User: The target is a thioredoxin-like protein from Halanaerobium, possibly a single domain of it, and the binder is a nanobody.

Target sequence: MSQNILKICIGTPCHLMGAADLMESVEELDKSLRDKIELKTSHCIDNCCDKAPVAEFNGKIYQDLNPEKLYKIISDNIR

Starting nanobody: QVQLVESGGGMVQPGGSLRLSCAASGFTYDEYTSSWVRRAPGKGPEWVSTIFGKEGIIDYADSVKGRFTISRDNAKNTLYLQMNSLKPEDTALYYCAKLYKDYGRAGIYWGQGTQVTVSS

Predicted complex (target, then binder):
Amino acid sequence: MSQNILKICIGTPCHLMGAADLMESVEELDKSLRDKIELKTSHCIDNCCDKAPVAEFNGKIYQDLNPEKLYKIISDNIR
Amino acid sequence: QVQLVESGGGMVQPGGSLRLSCAASGFTYDEYTSSWVRRAPGKGPEWVSTIFGKEGIIDYADSVKGRFTISRDNAKNTLYLQMNSLKPEDTALYYCAKLYKDYGRAGIYWGQGTQVTVSS
């Protein structure tokens, strides 16, 4: 069991910084966690820019993220 | 002093190709995430493509996927956009953008843009 899918939503250009922060934080994870995650981007289809940054981890959507929140989600839910 | 200079724009017929370049200088920190954004006459900015981080994960807007290819040469601090199968709706001013993060400071640097015009 090694497939965990993390999709980080990119939205308009004004939200790109938040998505890039999340992408960078995933790249900096310890190898034991990073190797279990398939990191992808997603085109943001939600109309709620004020809920960004948004990500989907293993099918669940999480909003208002930062690297600290994302790390906790990954740690708590990694398969 | 941070500077982004785009080049490679021009006039081309539908179905043609152009290769855009964006030369970056003055960055003191490794800043890998870079984007192409375009602005057509009378319209707001439209995201085209981004190459993310050190790993270089790439994504494209649906309107250009399969026709445009983003790439970079980190040794030359240069971002590229290969544009194939150009259509009149690709006509726009193309900007490169480079995300910057330096201890406690973050932002986006923009170039001046290079014009691409696709018409018969």

Where do they meet?

Expert: The site spans a helical face of the target, with nonpolar Leu16, Met17, Ala20 and Met23 beside acidic Asp21, Glu24 and Glu27, and strands carrying Ile10, Thr41 and His43. Numbering is sequential along each chain, with no antibody scheme. All structures and outcomes here are predictions, untested by experiment.

User: With the starting nanobody as the reference, what do F52H, K101P and I108M do?

Expert: Computed binding goes down, and the candidate cannot be placed reliably. In the reference, binder Phe52 lies against target Ile10, Leu16, Met23 and Thr41, Lys101 pairs with target Asp21 and Glu24, and Ile108 grazes the surface. Lost nonpolar contact or charge could matter, but the effects are inseparable.

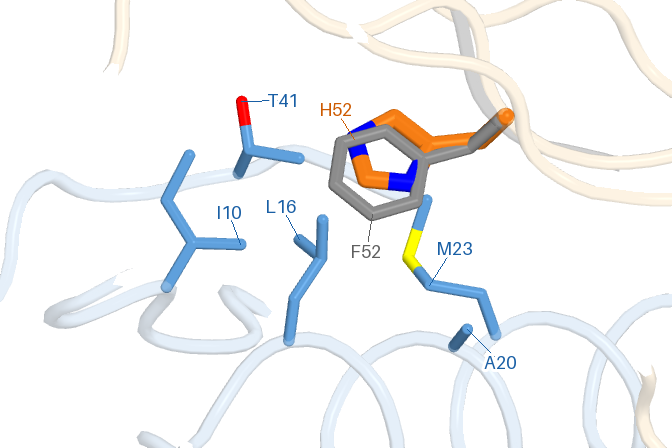
F52H is overlaid on the reference pose, old side chain gray and new orange, with target Ile10, Leu16, Met23 and Thr41 in blue. Only one of the repeated predictions is pictured each time, with dashes for its possible hydrogen bonds; the discussion ignores those that don't recur across predictions.

User: What about L99V in CDR3?

Expert: It lowers computed binding. Leu99 rests on target Leu16, Met17 and Ala20, whereas valine yields no dependable pose. The shorter, beta-branched side chain may not reach the helix.

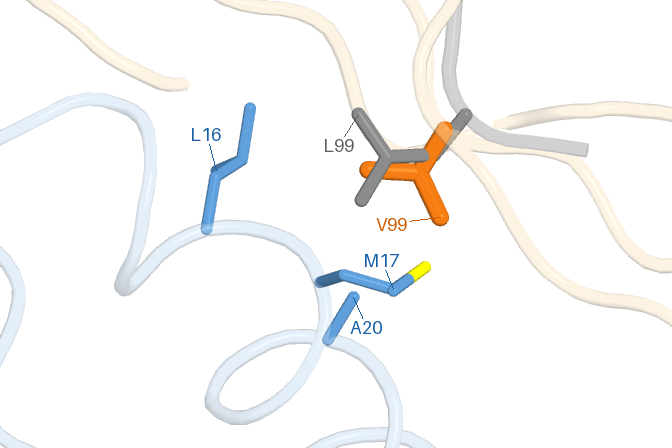
L99V is shown with target Leu16, Met17 and Ala20.

User: And G53H, D59T and A106M together?

Expert: Computed binding falls. Binder Asp59 hydrogen-bonds to target Thr41 and His43, Gly53 skims target Glu27, and Ala106 meets target Met17. The new contacts are uncertain, and no single change can be blamed.

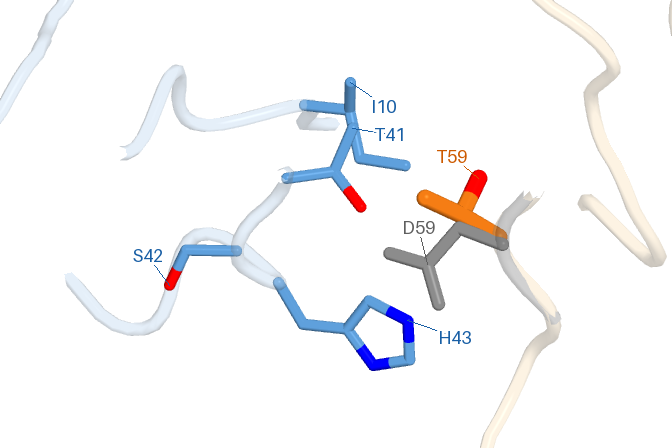
D59T is overlaid on the reference pose near target Ile10, Thr41 and His43.

User: How do E55K, I57W and G107L fare?

Expert: Computed binding goes down, with no clear placement. Binder Glu55 forms a salt bridge with target Arg34, Ile57 sits against target Met23 and Leu39, and Gly107 brushes target Met17. Charge reversal and added bulk are both plausible causes.

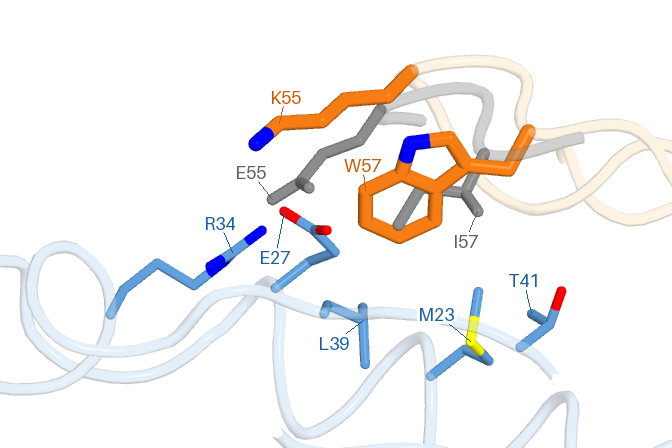
I57W and E55K appear with target Met23, Glu27, Arg34 and Leu39.

User: What does G53L do alone?

Expert: Computed binding drops. This CDR2 glycine only just reaches target Glu27, and the leucine candidate has no trustworthy pose. The loop may lack room for a large side chain, or need glycine's flexibility.

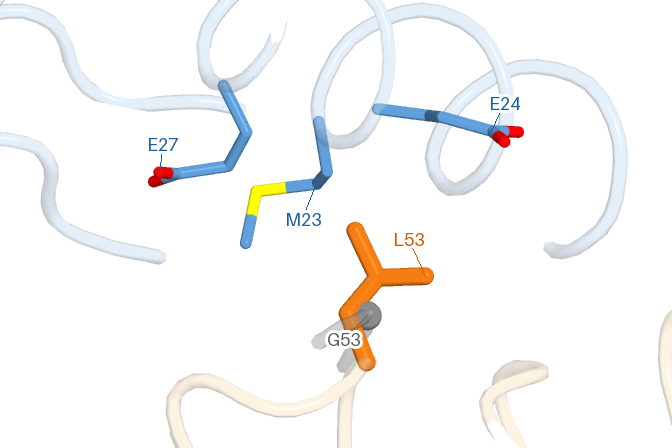
G53L is shown with target Met23, Glu24 and Glu27.

User: What about Y32K in CDR1?

Expert: Computed binding goes up, and this candidate becomes the reference. Tyr32 has no consistent partner, but lysine forms a salt bridge with target Glu24. Binder Thr33 also gains contact with target Ala20 and a hydrogen bond to Glu24, while binder Lys101 loses its bridge to Glu24. The positive charge probably draws CDR1 onto the acidic helix.

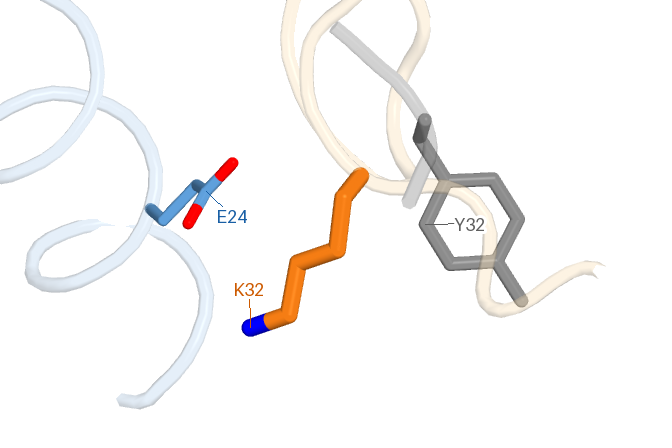
Y32K appears beside target Glu24.

User: And E55L in CDR2?

Expert: Computed binding goes down sharply, leaving the pose unresolved. Glu55 makes a backbone hydrogen bond with target Glu27 and bridges to target Arg34. Leucine removes the like charge near Glu27, but losing the bridge probably costs more.

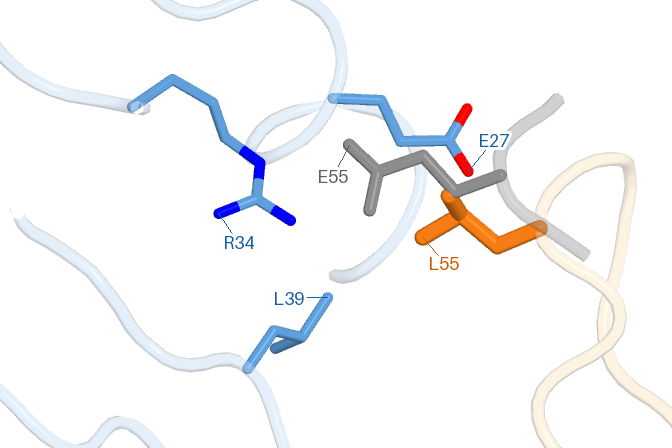
E55L is shown with target Glu27, Arg34 and Leu39.

User: What happens with K54Y next door?

Expert: Computed binding declines. Lys54 engages target Glu27 through a backbone hydrogen bond, and the tyrosine candidate cannot be positioned with confidence. Tyrosine could in principle keep that bond, so the contacts leave this unexplained.

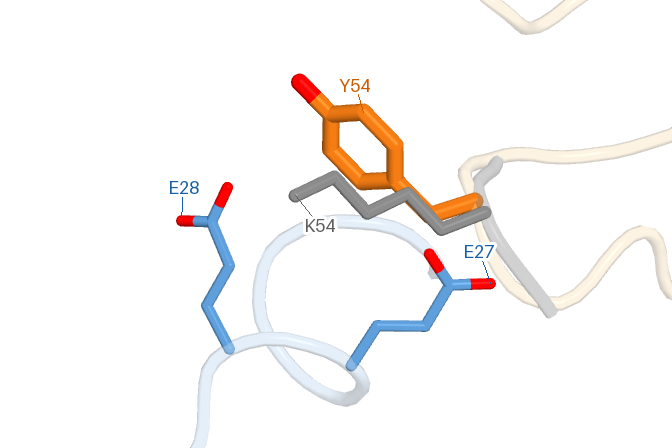
K54Y appears with target Glu27 and Glu28.

User: And K54R?

Expert: Computed binding holds about level, so the reference keeps lysine. Arginine retains the backbone bond to target Glu27 and adds packing, a salt bridge and further hydrogen bonding there. Extra contacts need not bring a net gain.

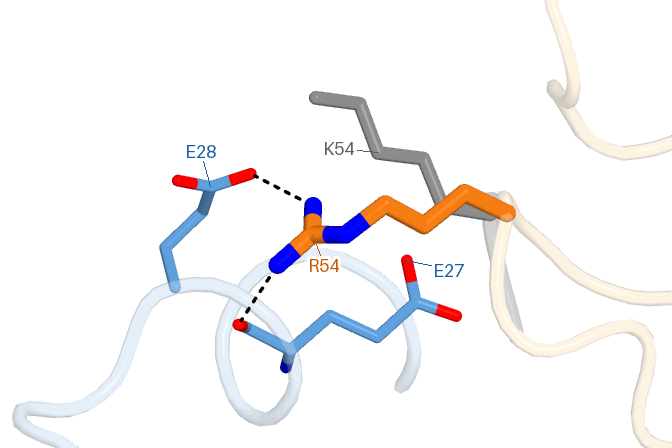
K54R is shown with target Glu27 and Glu28.

User: What does I108F do in CDR3?

Expert: It raises computed binding and is carried forward. Ile108 touches target Met17, while phenylalanine reaches Leu16 too, suggesting that the ring covers this nonpolar patch better. Framework Pro45 and Trp47 gain contact with target Pro13 and Leu16 respectively, and binder Lys54 settles against target Glu27, though binder Leu99 leaves Met17.

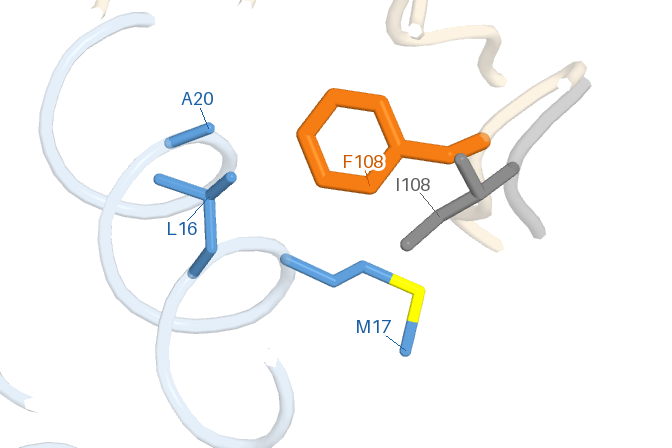
I108F appears with target Leu16, Met17 and Ala20.

User: How about T50D, K54H and F108M?

Expert: Computed binding falls steeply, and no reliable pose emerges. In the reference, binder Thr50 and Phe108 both touch target Leu16, and Lys54 bridges to target Glu28. Burying an aspartate against leucine could be costly, as could losing the ring or the bridge.

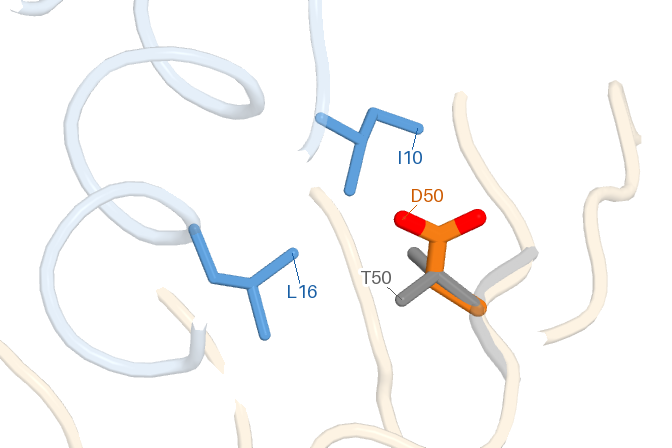
T50D is overlaid on the reference pose near target Ile10 and Leu16.

User: How about K54R, L99F and K101R?

Expert: Computed binding rises, and all three enter the reference. Phe99 keeps leucine's contacts with target Ala20 and Glu24 and adds Asp21. Arg101 preserves the bridge to target Asp21, bonds to its backbone and also bridges to Glu28, while Arg54 trades lysine's bridge to Glu28 for one to Glu27. Binder Ser35, Trp47 and Phe52 gain contacts too. Since K54R alone is about neutral, the gain plausibly comes from CDR3, though neither change there is isolated.

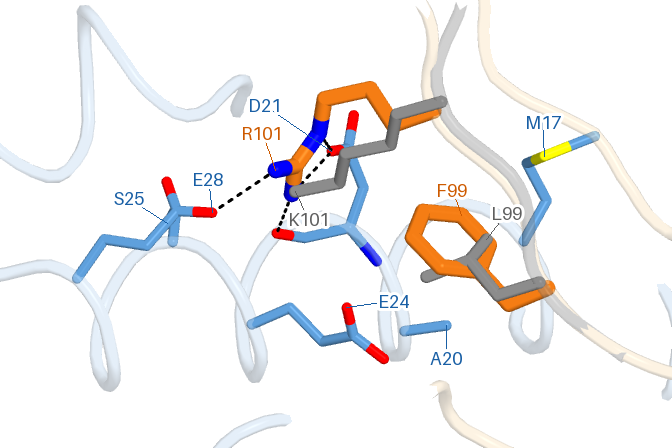
L99F and K101R are shown with target Ala20, Asp21, Glu24 and Glu28.

User: What follows from R54H?

Expert: Computed binding is essentially unchanged, and arginine stays. Histidine gives up the salt bridge to target Glu27 but still touches and hydrogen-bonds to it, so that bridge seems dispensable.

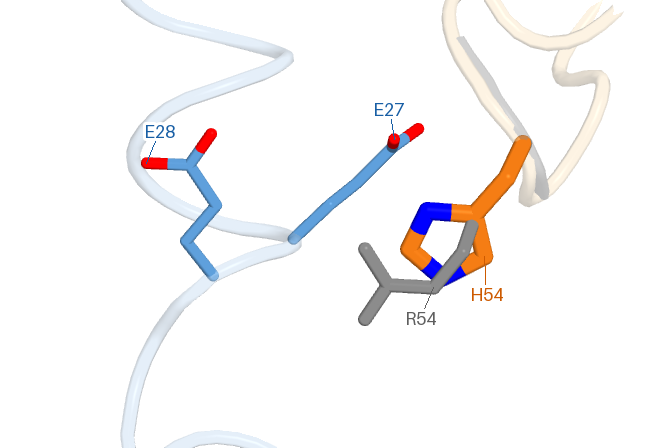
R54H appears with target Glu27 and Glu28.

User: And D59Y in CDR2?

Expert: Computed binding goes far down. Aspartate's hydrogen bonds to target Thr41 and His43 vanish, and tyrosine leans on Ile10 instead. Binder Ser35 and Trp47 also lose contacts, suggesting that the bulky ring disturbs the surrounding fit.

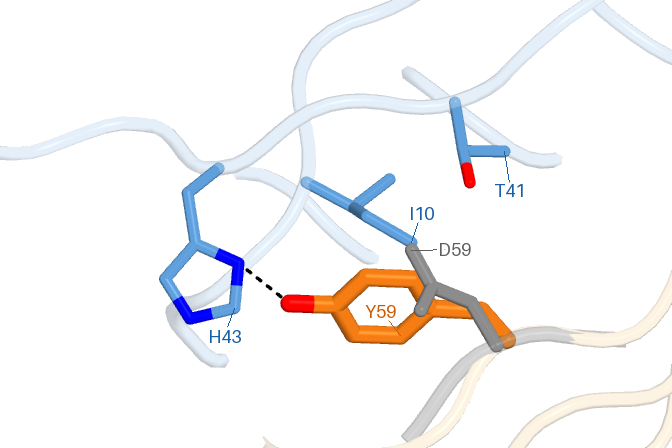
D59Y is shown with target Ile10, Thr41 and His43.

User: What do E31T, E55L and A106S do?

Expert: They send computed binding down sharply. Leu55 keeps the backbone bond to target Glu27 but loses the bridge to Arg34. Binder positions 31 and 106 have marginal contact at most, before or after. E55L is the likeliest cause, given its large effect alone.

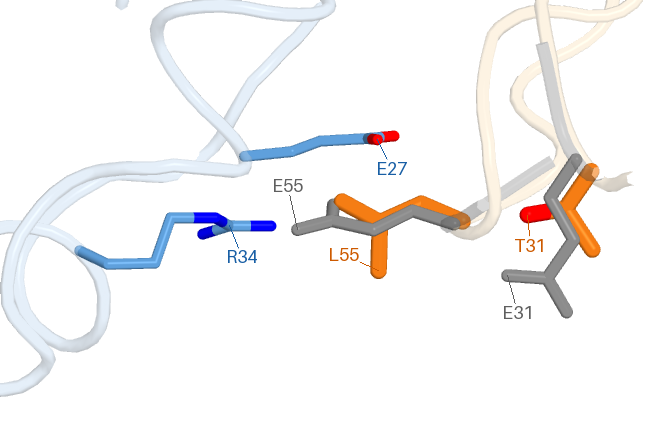
E55L and E31T appear with target Glu27 and Arg34.

User: What about E55G?

Expert: The drop in computed binding is large. Glycine holds neither target Glu27 nor Arg34, binder Arg54 loses its backbone-mediated bonds to Glu27, and binder Ser35 leaves target Leu16. Besides removing the bridge, glycine may loosen the loop.

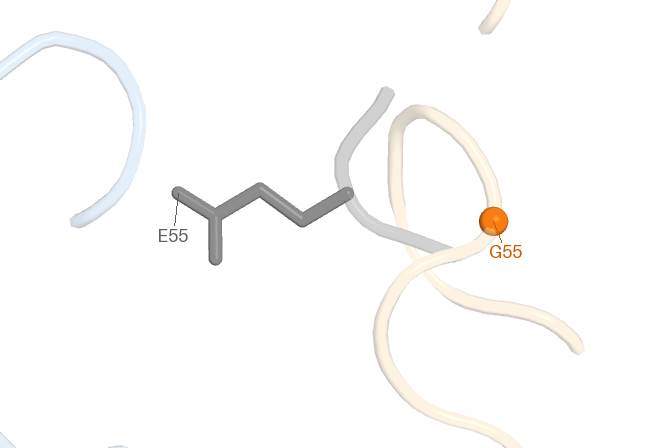
E55G is shown with the reference binder overlaid on the candidate's pose.

User: And E55D, F99L and A106S?

Expert: Computed binding plunges, and the candidate's placement is uncertain. Aspartate keeps Glu55's charge but may fall short of target Arg34, while leucine removes the ring lying over target Ala20, Asp21 and Glu24. Binder Ala106 is peripheral, but the effects cannot be separated.

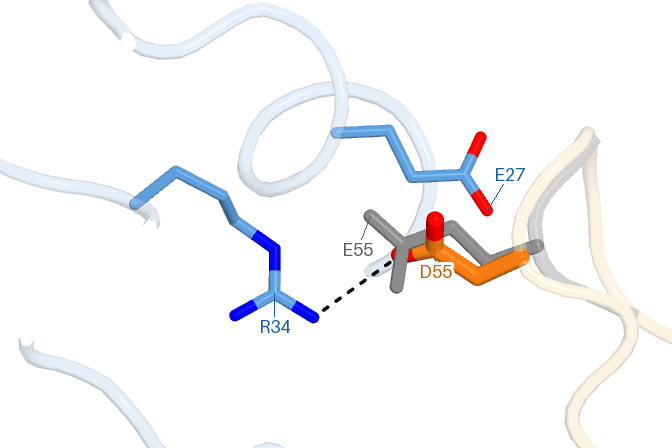
E55D appears with target Glu27 and Arg34.

User: How does F99K fare?

Expert: Computed binding goes down. Lysine still touches target Ala20, Asp21 and Glu24, even bridging to both acids, but binder Ser35, Trp47 and Phe52 lose contact with target Leu16, Gly11 and Ala19 respectively. The ring may seat the whole binder better than the charge does.

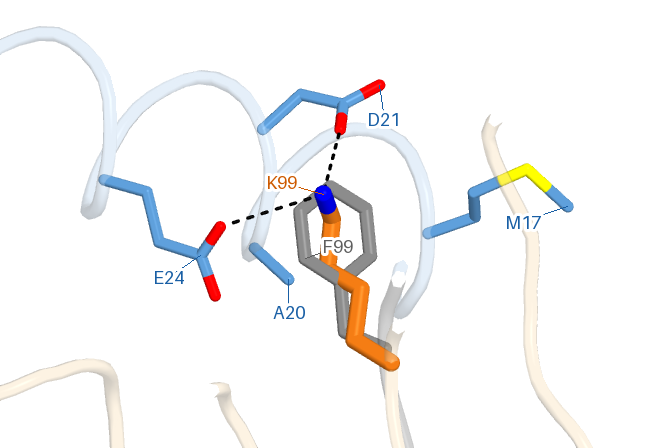
F99K is shown with target Met17, Ala20, Asp21 and Glu24.

User: What does D59Q do?

Expert: It brings computed binding far down. Glutamine still hydrogen-bonds to target Thr41 and His43, but its packing shifts to Ile10. Binder Phe52 gains target Leu16, while binder Ser35, Pro45 and Trp47 lose contacts. Hydrogen bonding alone seems insufficient, and aspartate's short reach or charge probably matters.

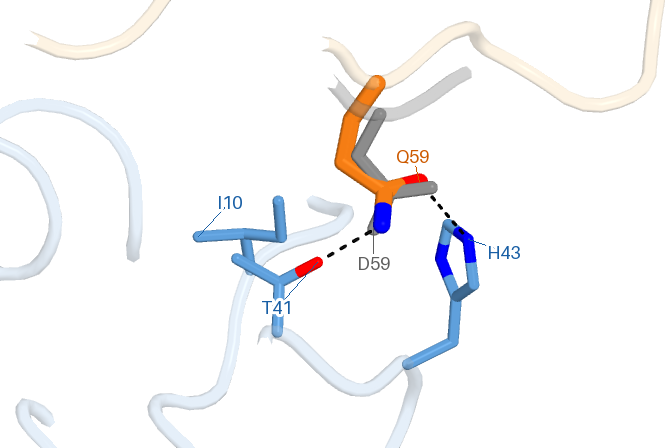
D59Q appears with target Ile10, Thr41 and His43.

User: Which candidate is best overall?

Expert: The one carrying Y32K, K54R, L99F, K101R and I108F. Its computed binding is far above the starting nanobody's, and its predicted interface is moderately confident.

Final sequence: QVQLVESGGGMVQPGGSLRLSCAASGFTYDEKTSSWVRRAPGKGPEWVSTIFGREGIIDYADSVKGRFTISRDNAKNTLYLQMNSLKPEDTALYYCAKFYRDYGRAGFYWGQGTQVTVSS

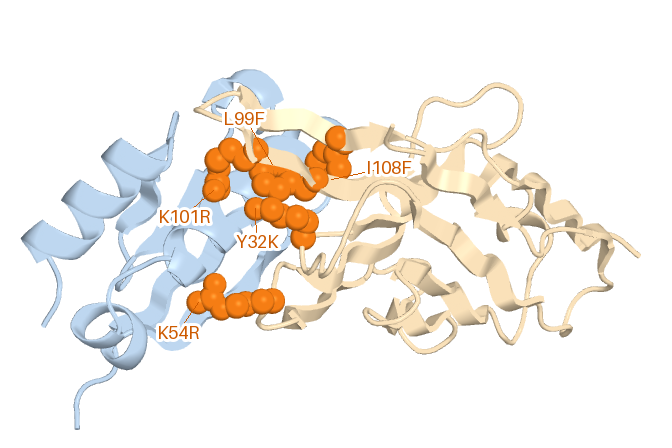
The whole final complex shows the target in pale blue, the binder in pale orange and side chains differing from the start as orange spheres.

User: What does this target want from a binder?

Expert: The predictions favor two acidic anchors in CDR2: Glu55 facing target Arg34, and Asp59 facing target Thr41 and His43. Around them, binder Trp47, Phe52 and Ile57 cover nonpolar surface including target Ile10 and Met23, though their individual contributions are unknown.

Along the helix, they favor aromatic Phe108 over target Leu16 and Met17, and positive Lys32 beside target Glu24. Binder Phe99 and Arg101 are favored in combination, with a ring over target Ala20 and a positive charge reaching Asp21 and Glu28. Binder position 54 accepts lysine, arginine or histidine, while tyrosine lowers computed binding.

They argue most strongly against replacing binder Glu55 or Asp59, and also against bulk at position 53 and valine or lysine at 99. An added salt bridge is no guarantee of higher computed binding, especially when packing is lost elsewhere.